Engineer: The target is an FMN oxidoreductase from Bacilli, possibly just one domain of it: MSYLQVSKSLTLPCGVTVKNRFVKTALSETMATDQHRSDARYEKLYRQWAMGGAGIVITGNVMVDRAAIAEPGNVVVDDERELPELQRWAQNGTLNQTQLWLQLNHPGRQSPKQFSARPVGPSAVPITGVNHRAFNPPRALTIDEIKELVTKFVRSAVIAQKAGFTGVQLHGAFGYLINQFLSKKPTGGLMNMVVLLRIGCGF

The starting design is a 73-residue minibinder: MIVEADVFIYSKDSDKPVLKIRKGDGTDEWRYKDKDKKDIPPDVEFKPKPDLKNALGFIFFLVDELLKELRKN

Where do they meet?

Analyst: The binder's first strand pairs with the target strand running from Met191 to Ile199. The binder's helix lies against a largely hydrophobic surface that includes target Val150, Phe153, Val154, Leu170 and Leu197. However plausible they seem, all the structures and outcomes here are computed, not measured.

Engineer: Does binding get worse or better with binder mutations Asp6 to Asn, Ser11 to Ile and Leu62 to Lys?

Analyst: Much worse, most likely, with no reliable pose. On the strand, Asp6 forms a salt bridge with target Arg198, while Ser11 only grazes the target. Helix residue Leu62 sits against target Val150, Phe153 and Leu170. Burying lysine there could be costly, as could losing the salt bridge, but the effects are not separated.

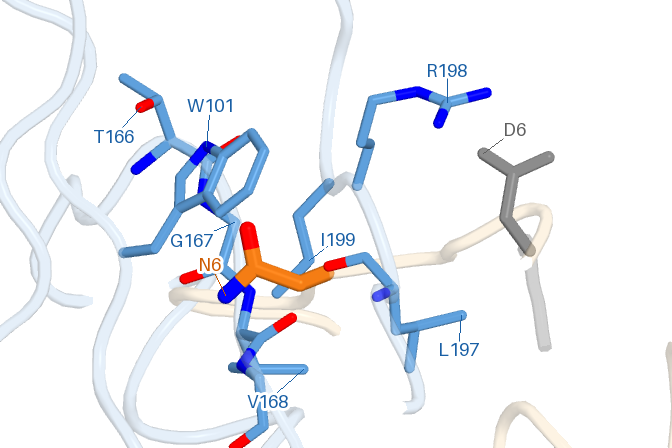
Asp6 to Asn, overlaid on the parent's pose near target Leu197, Arg198 and Ile199, with the old side chain gray, the new one orange and target residues blue. Each close-up shows one of several predicted models, with close polar atoms joined by dashes; the text counts only contacts that most of the models share.

Engineer: Do Ala5 to Val, Phe61 to Leu and Leu70 to Asp strengthen or weaken the complex?

Analyst: They are predicted to weaken it greatly. Val5 on the strand gains packing against target Leu197, but Leu61 on the helix keeps only Val150, losing Lys147. Near the helix end, Asp70 gives up leucine's contacts with target Ala157, Val158, Gln161 and Ile199. A charge on that greasy patch is a plausible culprit.

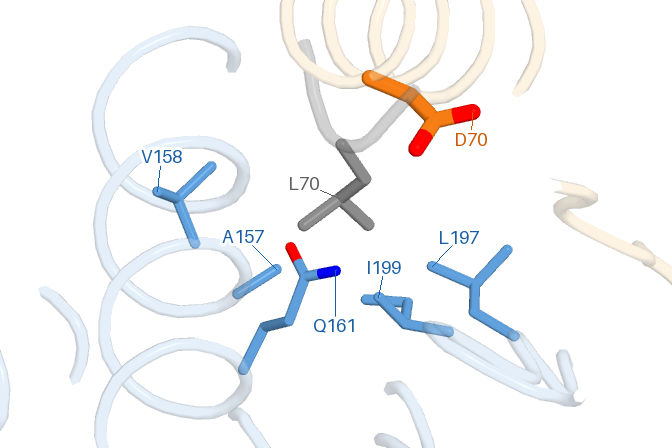
Leu70 to Asp, with target Ala157, Val158, Gln161 and Ile199.

Engineer: Could Asp6 to Glu weaken the interaction?

Analyst: Unlikely; it should stay similar. The longer acid keeps both the salt bridge to target Arg198 and the backbone hydrogen bond to Leu196. With no clear gain, the starting design remains the parent.

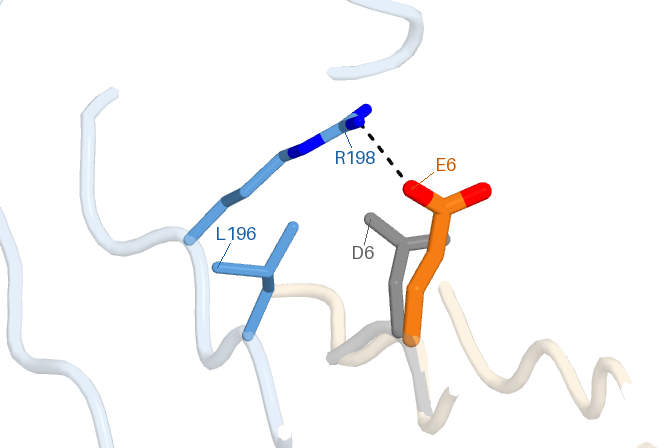
Asp6 to Glu, with target Leu196 and Arg198.

Engineer: Does Leu70 to Tyr reduce binding?

Analyst: Yes, predicted binding falls sharply, and no dependable pose emerges. The space among target Ala157, Val158, Gln161 and Ile199 accommodates leucine, but probably not a rigid, bulky ring with a polar tip.

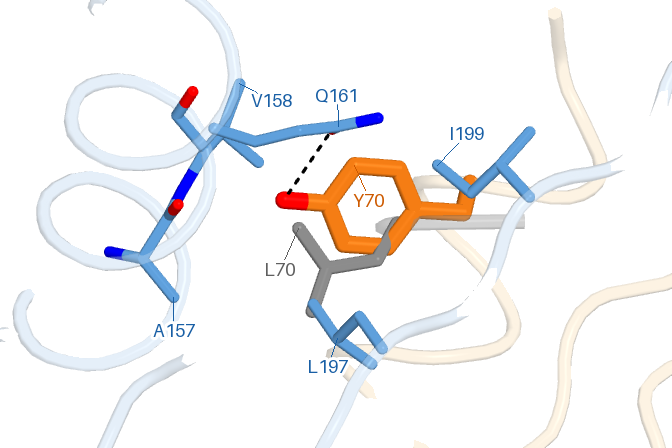
Leu70 to Tyr, with target Ala157, Val158, Gln161 and Ile199.

Engineer: How do Phe58 to Gln, Glu65 to Met and Leu66 to Gln look for binding?

Analyst: Very poor in the prediction, with no convincing complex. All three lie on the helix. Phe58 covers target Ile146 and Phe181, Glu65 touches Val150, and Leu66 meets Val154, Leu170 and Leu197. Two polar amides in place of hydrophobic groups may explain the loss.

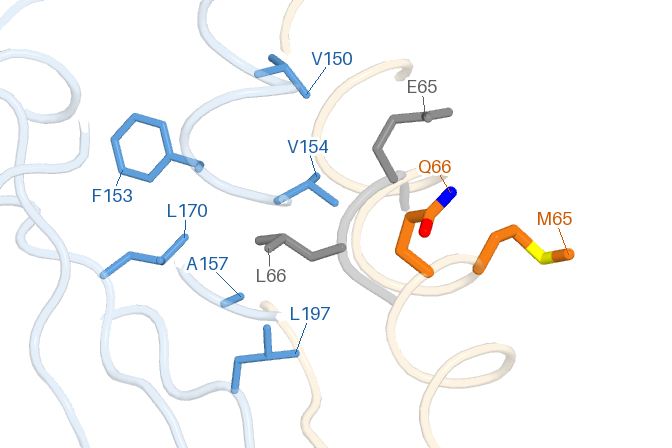
Leu66 to Gln and Glu65 to Met, overlaid on the parent's pose near target Val150, Val154, Leu170 and Leu197.

Engineer: Compared with the parent, does Leu66 to Lys improve binding?

Analyst: No, predicted binding declines steeply, and the pose is uncertain. This mutation stands alone, so position 66 clearly matters. Target Val154, Leu170 and Leu197 offer nothing to offset a buried charge, which is probably why lysine fares so badly.

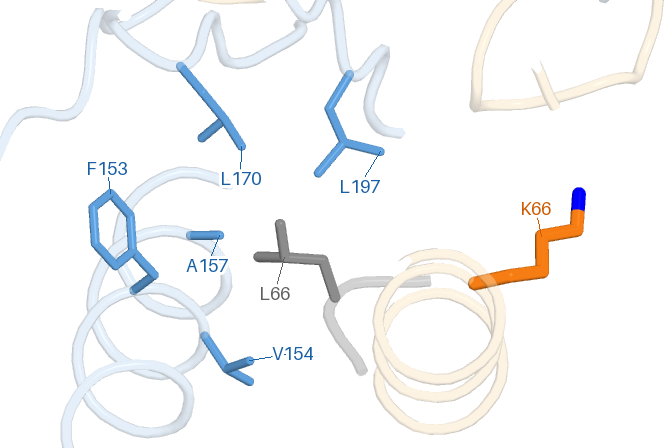
Leu66 to Lys, overlaid on the parent's pose near target Val154, Leu170 and Leu197.

Engineer: Is binding worse or better with Ile2 to His, Asp6 to Ala and Leu70 to Met?

Analyst: Far worse, most likely. His2, in the N-terminal loop, loses isoleucine's contact with target Cys14. Ala6 loses both the Arg198 salt bridge and the Leu196 backbone bond. Met70 retains target Ala157, Gln161 and Ile199, though not Val158. Loosened strand pairing is a reasonable suspect.

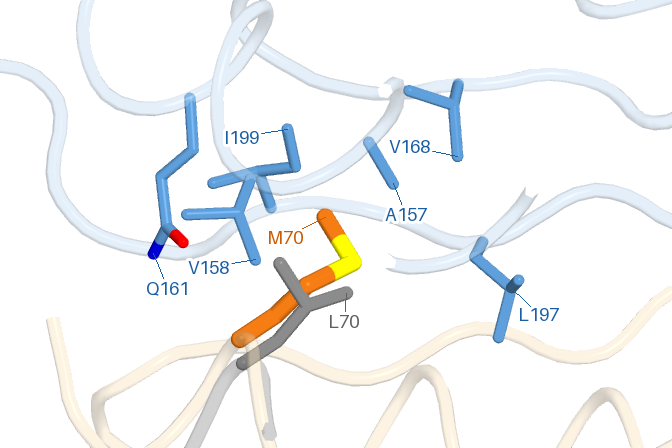
Leu70 to Met, with target Ala157, Val158, Gln161 and Ile199.

Engineer: Do Met1 to Ile, Ile2 to Leu and Phe61 to Leu strengthen or weaken the complex?

Analyst: They should weaken it severely; no trustworthy pose appears. In the parent, Met1 only brushes the target, Ile2 touches Cys14, and Phe61 rests on Lys147 and Val150. Those contacts do not explain so large a loss from conservative swaps, though Leu61 also features in the second round's drop.

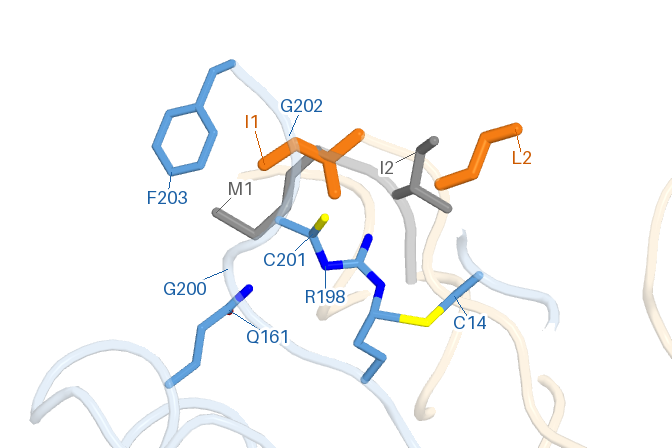
Ile2 to Leu and Met1 to Ile, with target Cys14, Gln161, Gly200 and Cys201.

Engineer: Could Met1 to Ser weaken the interaction?

Analyst: Unlikely; it should strengthen it. Methionine only skims target Gln161 and Cys201, whereas serine settles against Gly202. A small polar residue may fit more easily beside this glycine-rich target loop. The variant becomes the parent.

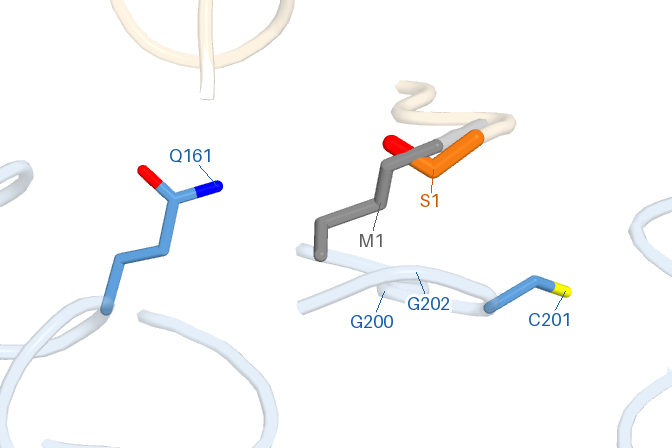
Met1 to Ser, with target Gln161, Cys201 and Gly202.

Engineer: Do Ser11 to Glu, Leu66 to Met and Leu70 to Met reduce binding?

Analyst: No, they increase predicted binding, and all three carry forward. Glu11 gains packing against target Met191. Relative to the current parent, Met66 adds target Leu197 to Val154 and Leu170. Met70 trades Val158 for Leu197 and Ile199, keeping Ala157 and its backbone hydrogen bond to Gln161. Flexible hydrophobic chains may fill this surface better, although no single mutation can take the credit.

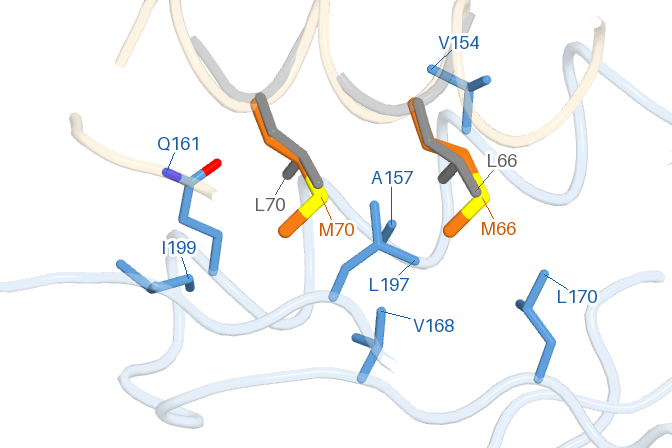
Leu70 to Met and Leu66 to Met, with target Val154, Ala157, Leu170, Leu197 and Ile199.

Engineer: How do Val7 to Asn, Val63 to Leu and Met70 to Gln look for binding?

Analyst: Very poor; predicted binding deteriorates and the pose becomes unreliable. Val7 on the strand lies against target Met193 and Val195, while Val63 on the helix only grazes the target. Asn7 and Gln70 both put amides where hydrophobic chains sit, a likely penalty even though glutamine is about methionine's size.

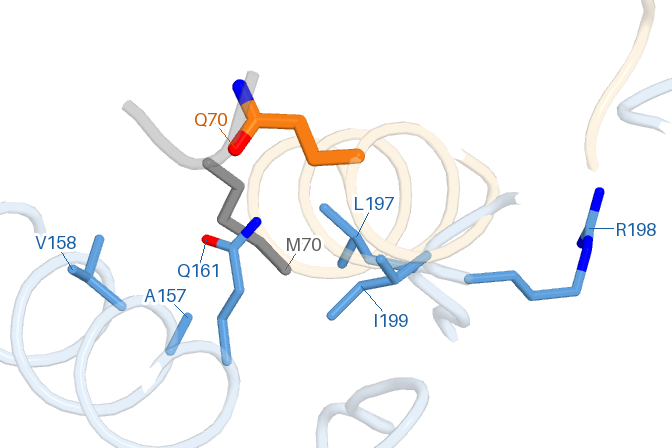
Met70 to Gln, overlaid on the parent's pose near target Ala157, Gln161, Leu197 and Ile199.

Engineer: Against the parent, do Ile2 to His, Lys49 to Pro and Ala55 to Gly improve binding?

Analyst: Yes, predicted binding improves, making this the new parent. His2 keeps the parent's backbone bond to target Gly200 and adds packing on Gly200 and Cys201. Loop position 49 has no lasting target contact before or after. Gly55 gives up alanine's packing on target Phe181 and Leu182, while farther along the helix Val63 gains Val195 and Leu197, perhaps through a small shift. Individual contributions are unresolved, but with His2 and Met70 both accepted, Ala6 looks more suspect in the seventh round.

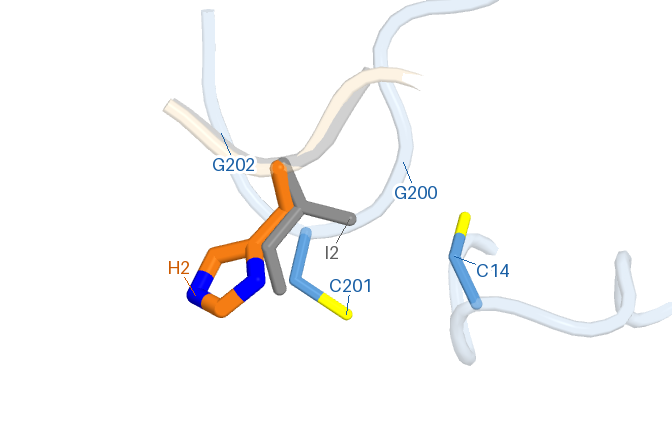
Ile2 to His, with target Cys14, Gly200 and Cys201.

Engineer: Does binding get worse or better with Ile59 to Thr?

Analyst: Most likely neither, so the parent stays. This helix position keeps target Met193 but loses Ile178 and Leu182. A new backbone hydrogen bond between binder Gly55 and target Phe181 may compensate.

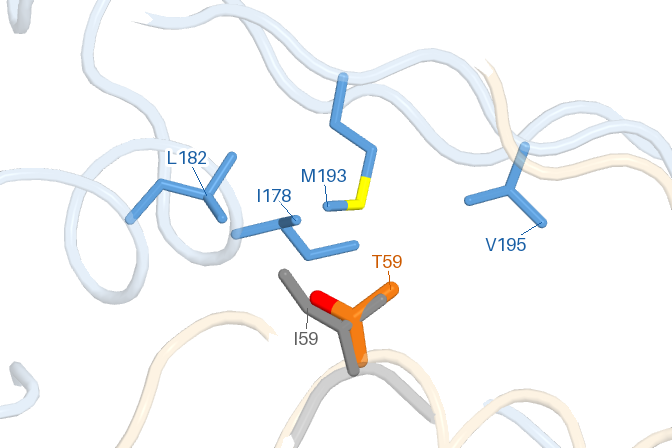
Ile59 to Thr, with target Ile178, Leu182 and Met193.

Engineer: Does Leu52 to Val strengthen or weaken the complex?

Analyst: It is predicted to do neither, and is not kept. In the loop before the helix, valine still reaches target Ile143 and Ile146, losing only Lys147. That hydrophobic packing seems sufficient.

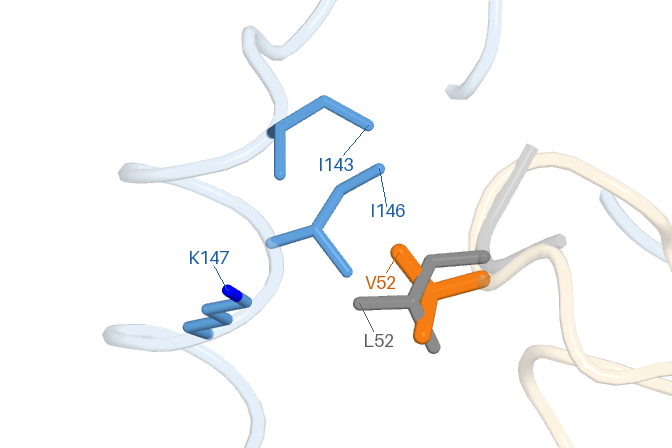
Leu52 to Val, with target Ile143, Ile146 and Lys147.

Engineer: Could Val7 to Ile, Asp51 to Gly and Leu52 to Val weaken the interaction?

Analyst: Yes, they likely weaken it greatly. Ile7 keeps target Met193 and Val195, and Gly51 grazes Ile143, where aspartate has no steady partner. Val52 now holds only Ile146, and binder Lys53 loses Ile143. Since Val52 alone is tolerated, the other mutations or the combination are implicated. Glycine may loosen the loop, or isoleucine may crowd the strand.

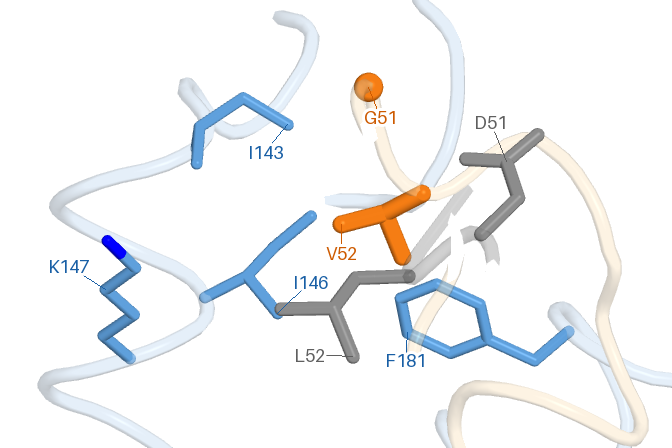
Leu52 to Val and Asp51 to Gly, with target Ile143, Ile146 and Lys147.

Engineer: Does Lys53 to Arg reduce binding?

Analyst: No, predicted binding holds, and the parent is unchanged. Arginine preserves this loop position's hydrogen bond to the backbone of target Leu141 and its packing on Ile143, though it loses Ile146. Either long, basic side chain appears adequate.

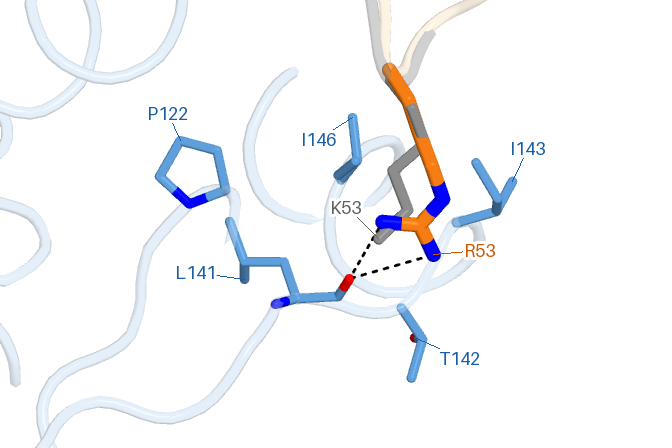
Lys53 to Arg, with target Leu141, Ile143 and Ile146.

Engineer: How do His2 to Ser, Phe61 to Asp and Glu65 to Arg look for binding?

Analyst: Very poor, with a large predicted decline. Ser2 keeps the backbone bond to target Gly200 and adds a hydrogen bond to Cys201. Arg65 still touches target Val150, but Asp61 nearly loses it, and binder Leu52 comes off Ile146 and Lys147. Replacing an aromatic ring with a charge beside Val150 is a plausible cause, though not an isolated one.

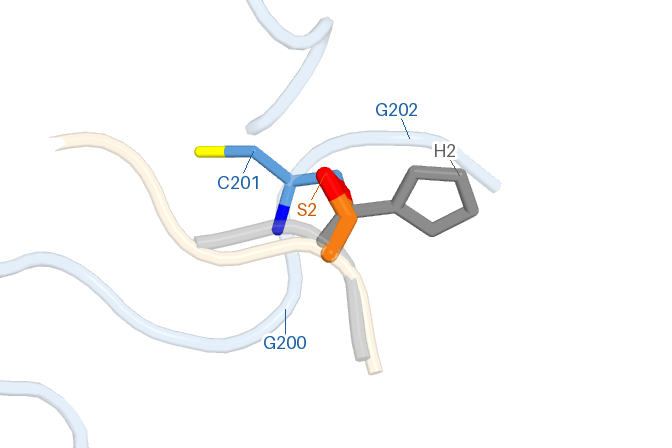
His2 to Ser, with target Gly200, Cys201 and Gly202.

Engineer: Which design is best overall?

Analyst: The parent from the twelfth round, predicted to bind far better than the start and with a confidently modelled interface. It carries Ser1, His2, Glu11, Pro49, Gly55, Met66 and Met70: SHVEADVFIYEKDSDKPVLKIRKGDGTDEWRYKDKDKKDIPPDVEFKPPPDLKNGLGFIFFLVDEMLKEMRKN

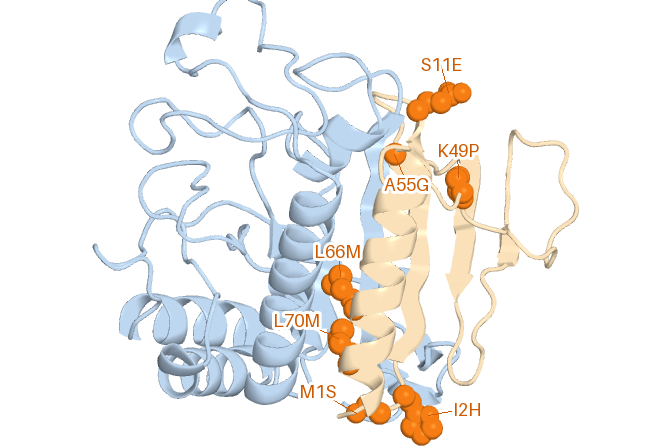
The final complex, with the target pale blue, the binder pale orange and side chains that differ from the start as orange spheres.

Engineer: What does this target want from a binder?

Analyst: The predictions favor a paired strand beside a hydrophobic helix face. Binder positions 2, 4, 6, 8, 10 and 12 make backbone hydrogen bonds along target Leu190 to Gly200. Acids at 4 and 6 engage target Arg198, with Asp or Glu serving at 6, while Val7 and Ile9 cover target Met191, Met193 and Val195. Serine is preferred to methionine at position 1.

On the helix, they favor keeping Phe58, Phe61 and Leu62, with flexible hydrophobic residues at 66 and 70, both methionine in the best design. There is some latitude at 52, 53 and 59, where Val, Arg and Thr are each tolerated singly.

The clearest things to avoid are lysine at 66 and tyrosine at 70. Predictions for combined mutations also argue against removing the acid at 6, replacing Phe61, or putting polar or charged side chains at 7, 58, 62, 66 and 70.